# Designing a minibinder for a Caulobacter PadR family regulator

The target is a PadR family transcriptional regulator from Caulobacter, and the starting design is a 92-residue minibinder. All structures and effects described here come from computation, and none from experiment.

Target sequence: MASKRKPSAAAQTLLAAFLAGPANWRYGYDLTKETKVGAGTLYPLLDRWARQGLLESEWRAADAPGRPARHAYRLTSAGIVFARTWAISPAVVENLKPSMA

Starting design: SIEEALKILEEEAKKVMEEEGFSIKKGEIGILNVAWNEKEKSFVLFAIIKIGKGEYQPVIVEEKTIEKALKTLAEFLRVMREMIEEAEREEQ

The binder lays its second helix across the target. Binder T72, F76, V79 and M80 meet a largely nonpolar surface that includes target L54, A78, V81, F82, T85 and W86, with Q57 and V61 of the binder's third strand alongside. Farther along the helix, binder E86 forms a salt bridge with target R48, and binder E88 and E91 pair with target R5. Mutations always refer to the binder, and each trial is made from, and compared with, the best design so far.

1. V61→A and E63→A together are expected to reduce affinity sharply. V61 had rested against target V81, while E63 only grazed target S77. The variant has no reliable binding pose. Shortening the valine plausibly leaves a gap beside the nonpolar patch, though the two mutations are not tested separately.

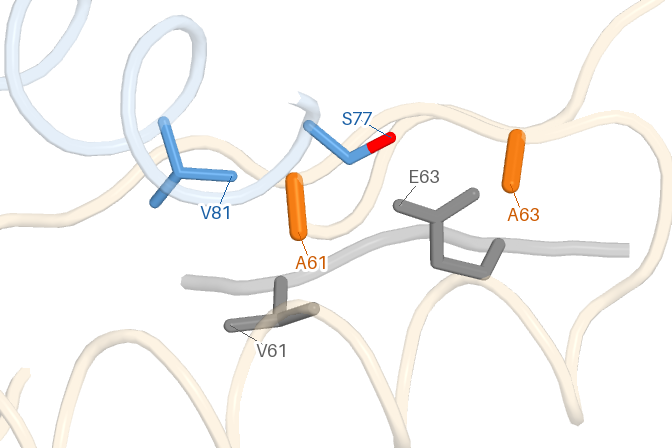
V61→A and E63→A near target S77 and V81, with old side chains in gray, new ones in orange and target residues in blue. These views use one predicted model apiece and draw its polar contacts as dashes; the text follows the consensus of the predictions, so the two can differ.

2. With E55→L, Q57→I, I60→L and F76→L, predicted affinity decreases steeply. F76 had spanned target V81, F82 and T85, Q57 lay against target T85 and W86, and I60 touched target L96. The complex can no longer be modelled with confidence. Leucine offers less surface than an aromatic ring, which makes F76→L one suspect among the four.

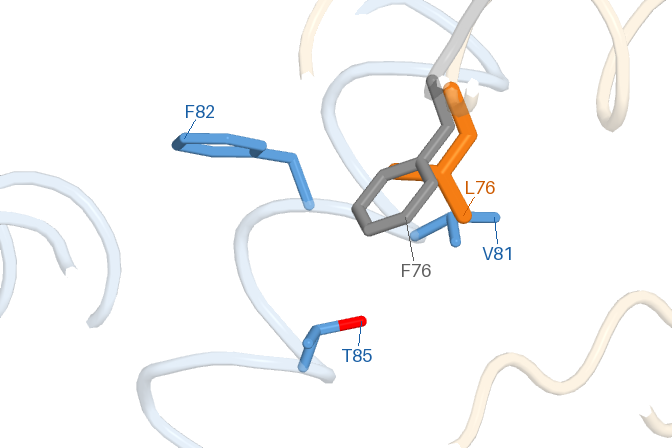
F76→L, laid onto the earlier pose, beside target V81, F82 and T85.

3. E88→Y alone is expected to reduce affinity greatly. The salt bridge to target R5 gives way to a tyrosine contact with target M1, and the binder shifts. Binder I51 loses its backbone hydrogen bond to R5, while binder T72 and V79 separate from target A78 and F82, respectively. The acid appears to help position the whole interface.

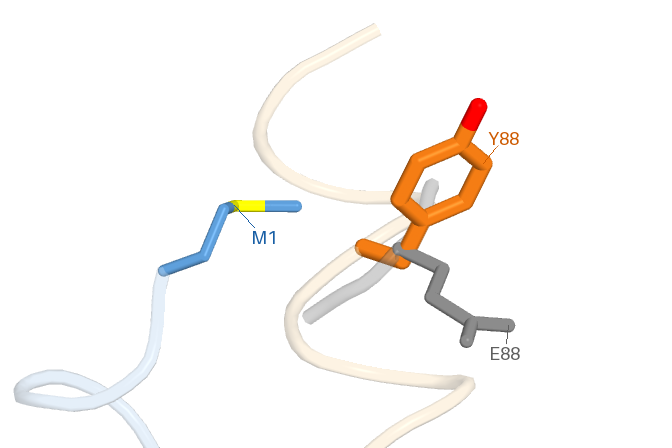
E88→Y and target M1, with the old binder laid onto the new pose.

4. The combination of I60→V, K68→R, T72→S and I84→V brings a large decrease in predicted affinity. I60 had touched target L96, T72 target S77 and A78, and I84 target R5, with K68 just brushing S77. No dependable pose emerges. Three of these mutations each remove a methyl group, so small losses of packing may add up.

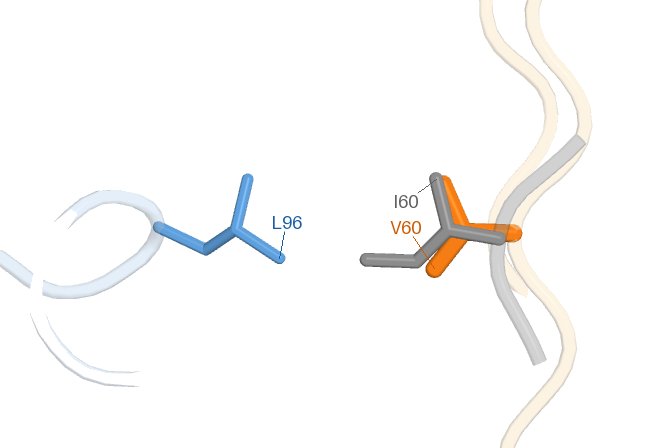
I60→V near target L96, with the variant laid onto the earlier pose.

5. When K25→E and E75→T are made together, predicted affinity increases. Glutamate 75 had scarcely reached target A78, whereas threonine fits against both A78 and target G53. A short, uncharged side chain probably suits these small neighbors. Position 25, in a loop, makes no lasting contact in either form, but an effect of its charge reversal cannot be excluded. Both mutations are carried forward.

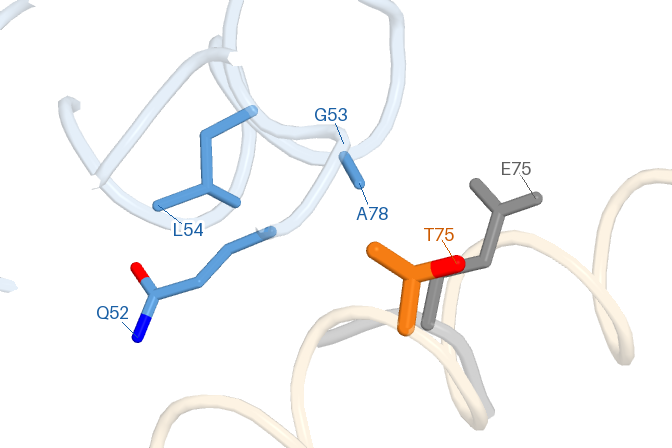
E75→T beside target Q52, G53, L54 and A78.

6. N33→K leaves predicted affinity essentially unchanged. Neither side chain holds a steady contact with the target, so the added charge on the first strand has no evident partner. The mutation is not kept.

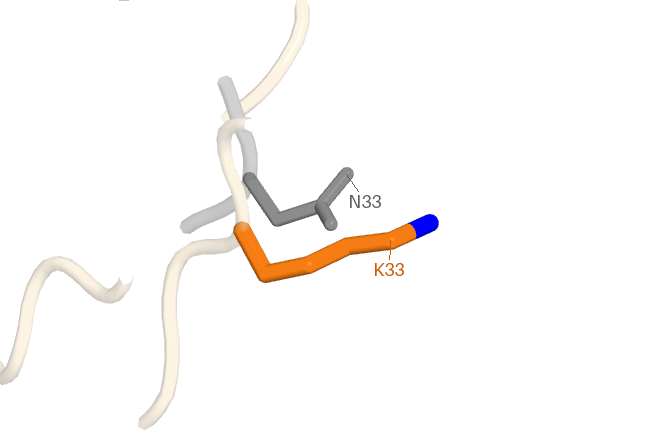
N33→K, with no target residue close enough to be drawn.

7. I51→Y, T75→S, F76→P and E82→Q are jointly expected to reduce affinity severely. The original residues supplied a backbone hydrogen bond to target R5 (I51), packing on the target's nonpolar surface (T75 and F76), and links to target R51 and Q52 (E82). The variant finds no convincing pose. Proline both removes the aromatic ring and tends to break a helix, while glutamine cannot keep the salt bridge to R51, so several causes are plausible.

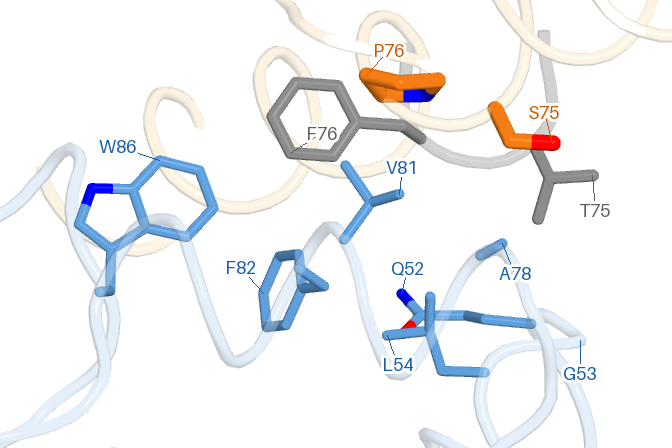
F76→P and T75→S, laid onto the earlier pose, near target G53, A78, V81 and F82.

8. After G52→W, T72→Y, T75→N and E86→W, predicted affinity decreases drastically. G52 had skimmed target R5, both threonines sat against target A78, and E86 paired with target R48. The binder's placement becomes uncertain. Three bulky rings may crowd the interface, and tryptophan 86 lacks the charge for a salt bridge, but no single mutation can be blamed.

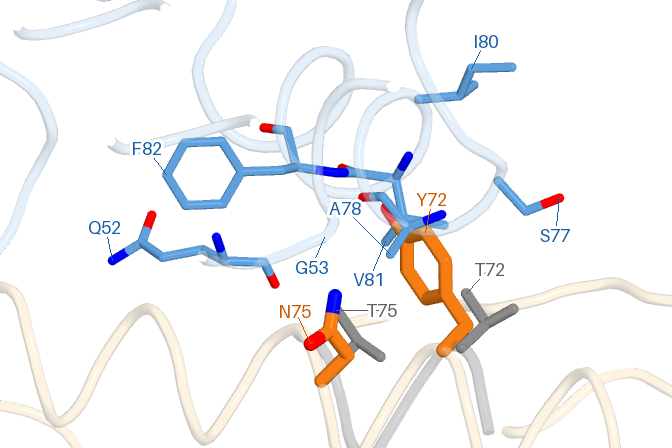
T72→Y and T75→N, laid onto the earlier pose, near target G53, S77, A78 and V81.

9. L32→Q produces a large decrease in predicted affinity. Neither residue touches the target consistently, so contacts do not explain the result. A polar side chain on the first strand may disturb the binder's own packing.

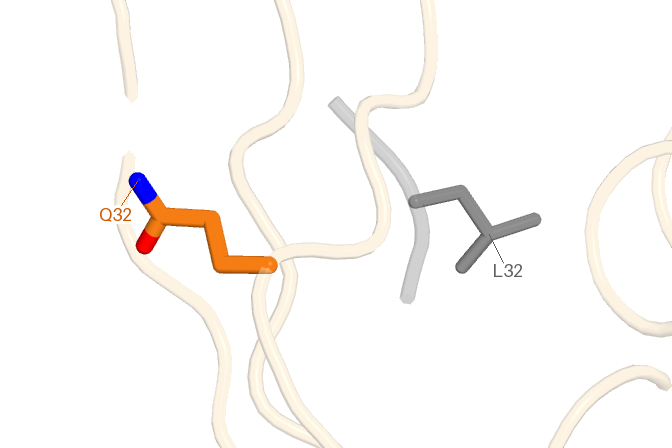
L32→Q, with the old binder laid onto the new pose and no target residue in range.

10. A69→L is expected to enhance affinity. This position in the second helix has no steady target contact before or after, yet new contacts appear on the third strand. Binder Q57 hydrogen-bonds to the backbone of target T85, and binder P58 settles against target I88 and V93. The larger side chain may adjust how helix and sheet fit together. L69 joins the best design so far.

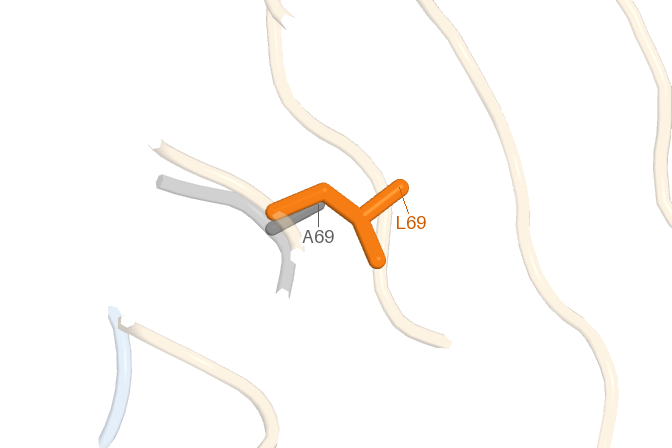
A69→L, with the old binder laid onto the new pose and no target residue near enough to show.

11. Pairing N33→S with M83→K makes predicted affinity decrease sharply. Position 33 gives up only a glancing contact with target P98. Lysine 83 stays against target R5, K6 and P7, but loses the methionine's contact with target W86, and a new contact between binder I51 and K6 does not compensate. A positive charge beside arginine and lysine, with less nonpolar packing, is the likelier cause.

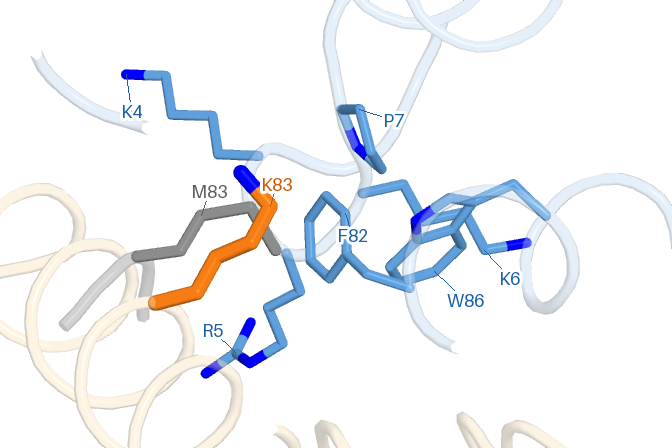
M83→K among target K4, R5, K6, P7, F82 and W86.

12. With N33→P, A35→I, Q57→R and E88→D, predicted affinity increases. Arginine 57 keeps the glutamine's packing on target T85 and W86 and its hydrogen bond to the T85 backbone, and adds one to the backbone of target I88. Its long, hydrogen-donating side chain seems suited to the end of this target helix. Aspartate 88 preserves the salt bridge to target R5, proline 33 reaches target M100, and position 35 leaves target P98.

The pose also shifts. Binder L32 meets M100, binder I51 trades packing on R5 for W86, and the backbone of binder P58 bonds to T85, while binder E91 loses its salt bridge to R5. The credit cannot be divided among the four mutations, and all are carried forward.

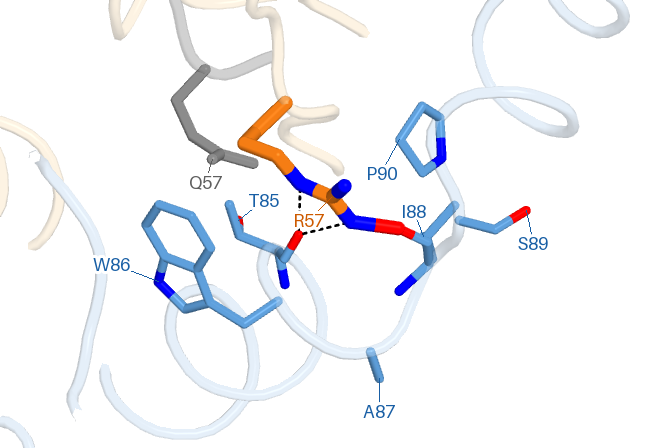
Q57→R beside target T85, W86, I88 and neighboring residues.

13. R57→L combined with V79→T is expected to reduce affinity. Leucine still lies against target T85 and W86, but its side chain cannot hydrogen-bond to the target backbone. Threonine keeps target L54 and F82 but loses Q52, and puts a hydroxyl in a nonpolar spot. Binder P58 also lets go of target T85 and V93, and binder L32 of target M100. Either mutation could account for the decline.

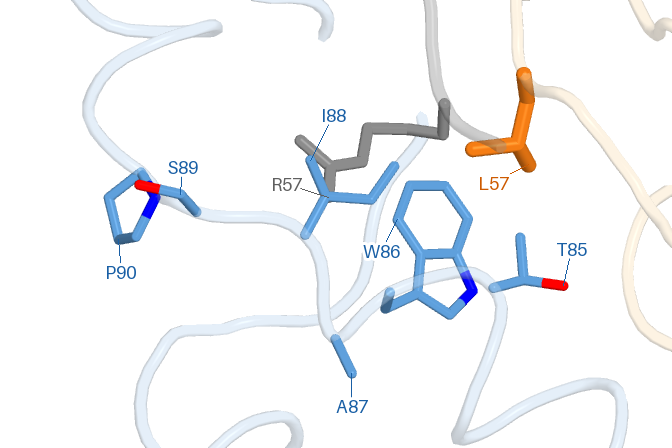
R57→L beside target T85, W86, I88 and neighboring residues.

14. F46→L has little effect on predicted affinity. The phenylalanine on the second strand had touched target M100, and leucine no longer does so steadily. That contact, near the end of the target chain, appears to contribute little. F46 stays.

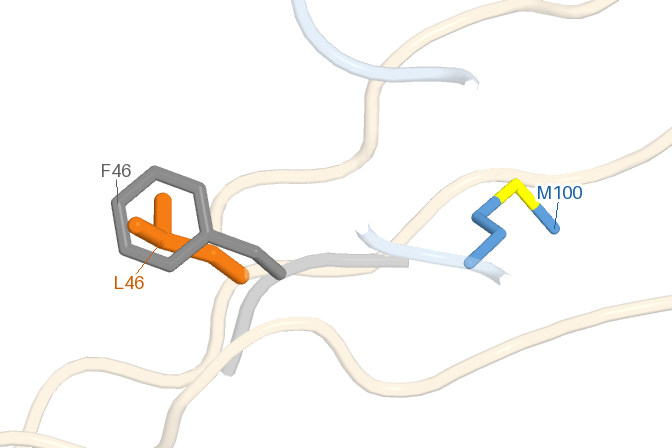
F46→L and target M100.

15. Under P33→V and G52→D, predicted affinity holds about level. Aspartate 52 replaces a faint contact with a salt bridge to target R5 and a hydrogen bond to target S3, while binder positions 32 and 33 lose target M100. The changes may cancel, or each may matter little. Neither mutation is adopted.

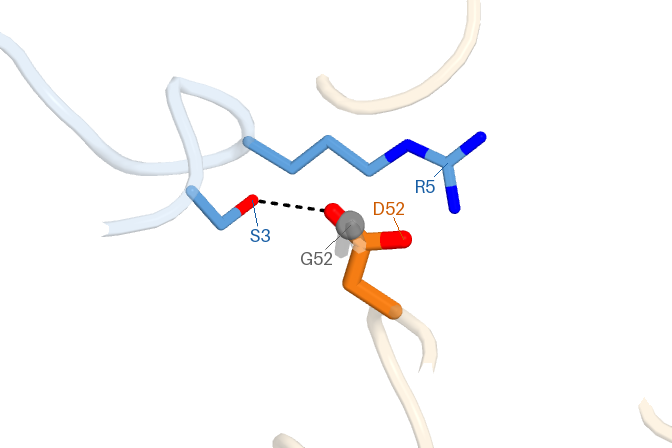
G52→D beside target S3 and R5.

16. E10→K with P33→S is expected to leave affinity much the same. Position 10, on the first helix, has no steady target contact either way, and serine 33 drops the contact with target M100. This tolerance of serine supports M83→K as the main cause of the loss in trial 11. The best design so far is unchanged.

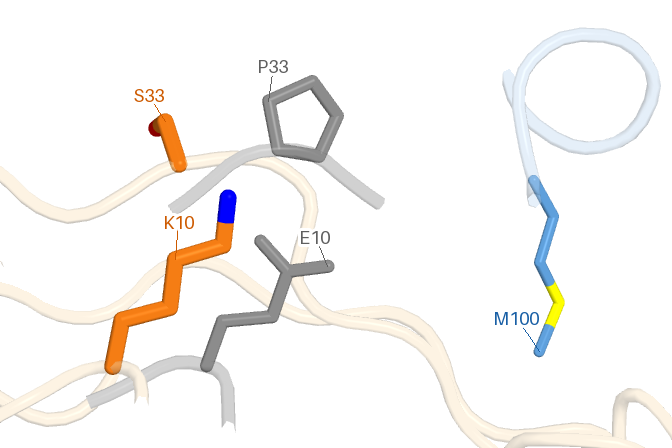
P33→S and E10→K, with target M100.

17. M83→E and I84→Y together lower predicted affinity. Methionine had nestled among target K6, P7, F82 and W86, whereas glutamate touches only target R5. Tyrosine 84 keeps R5 and adds target M1, but binder E86 loses its salt bridge to target R48, and binder L32 its contact with target M100. Variants with either charge at position 83 fare worse, which suggests a need for nonpolar packing, although neither is tested alone.

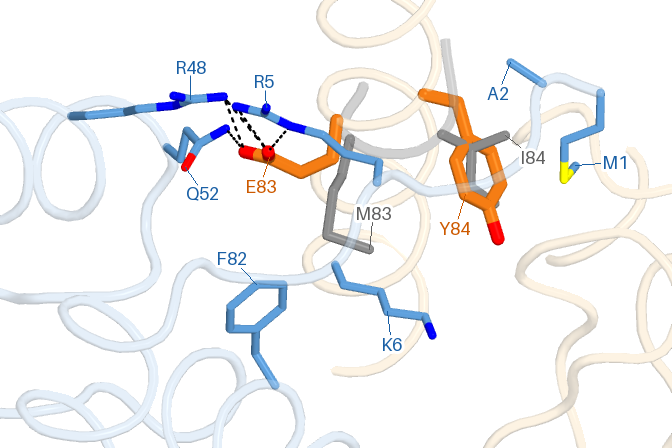
M83→E and I84→Y near target M1, R5, K6, R48 and F82.

18. T72→V makes no appreciable difference to predicted affinity. The similarly shaped valine sits on target S77 and A78 as threonine did, so the hydroxyl seems dispensable. Binder L32 again loses target M100 without evident cost. T72 is retained.

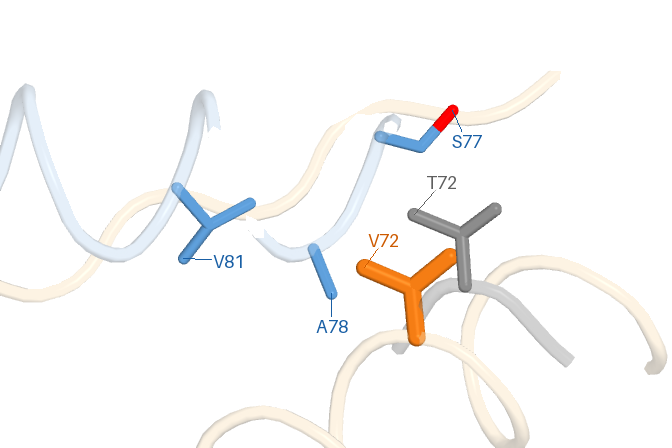
T72→V beside target S77, A78 and V81.

The best design overall comes from trial 12 and carries K25→E, N33→P, A35→I, Q57→R, A69→L, E75→T and E88→D. Its interface is modelled with confidence, and its predicted affinity is far above that of the starting design.

Final design: SIEEALKILEEEAKKVMEEEGFSIEKGEIGILPVIWNEKEKSFVLFAIIKIGKGEYRPVIVEEKTIEKLLKTLATFLRVMREMIEEADREEQ

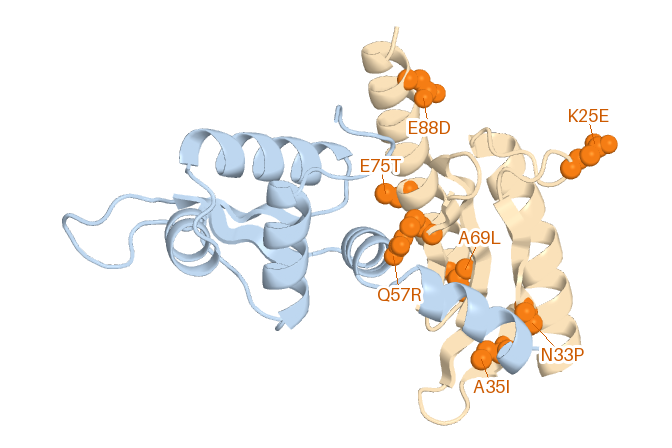
The whole final complex, with the target in pale blue, the binder in pale orange and side chains that differ from the start as orange spheres.

For this target, the predictions favor a nonpolar center: binder V61, F76, V79, M80 and M83 covering target L54, V81, F82 and W86. Compact, branched side chains suit the area around target A78, with threonine at binder position 75 and threonine or valine at 72. At the rim, the favored design has acids at 86 and 88 facing target R48 and R5, E82 bonding to target Q52, and arginine at 57 donating hydrogen bonds to the backbone of target T85 and I88. Leucines at 32 and 69 seem to matter indirectly, whereas contacts with target M100 appear optional.

The predictions argue against tyrosine in place of the acid at 88 and glutamine at 32. Less directly, since these mutations come in combinations, they also disfavor a charge at 83, smaller side chains at 61 and 76, proline within the binding helix, and bulky rings at 52, 72 and 86.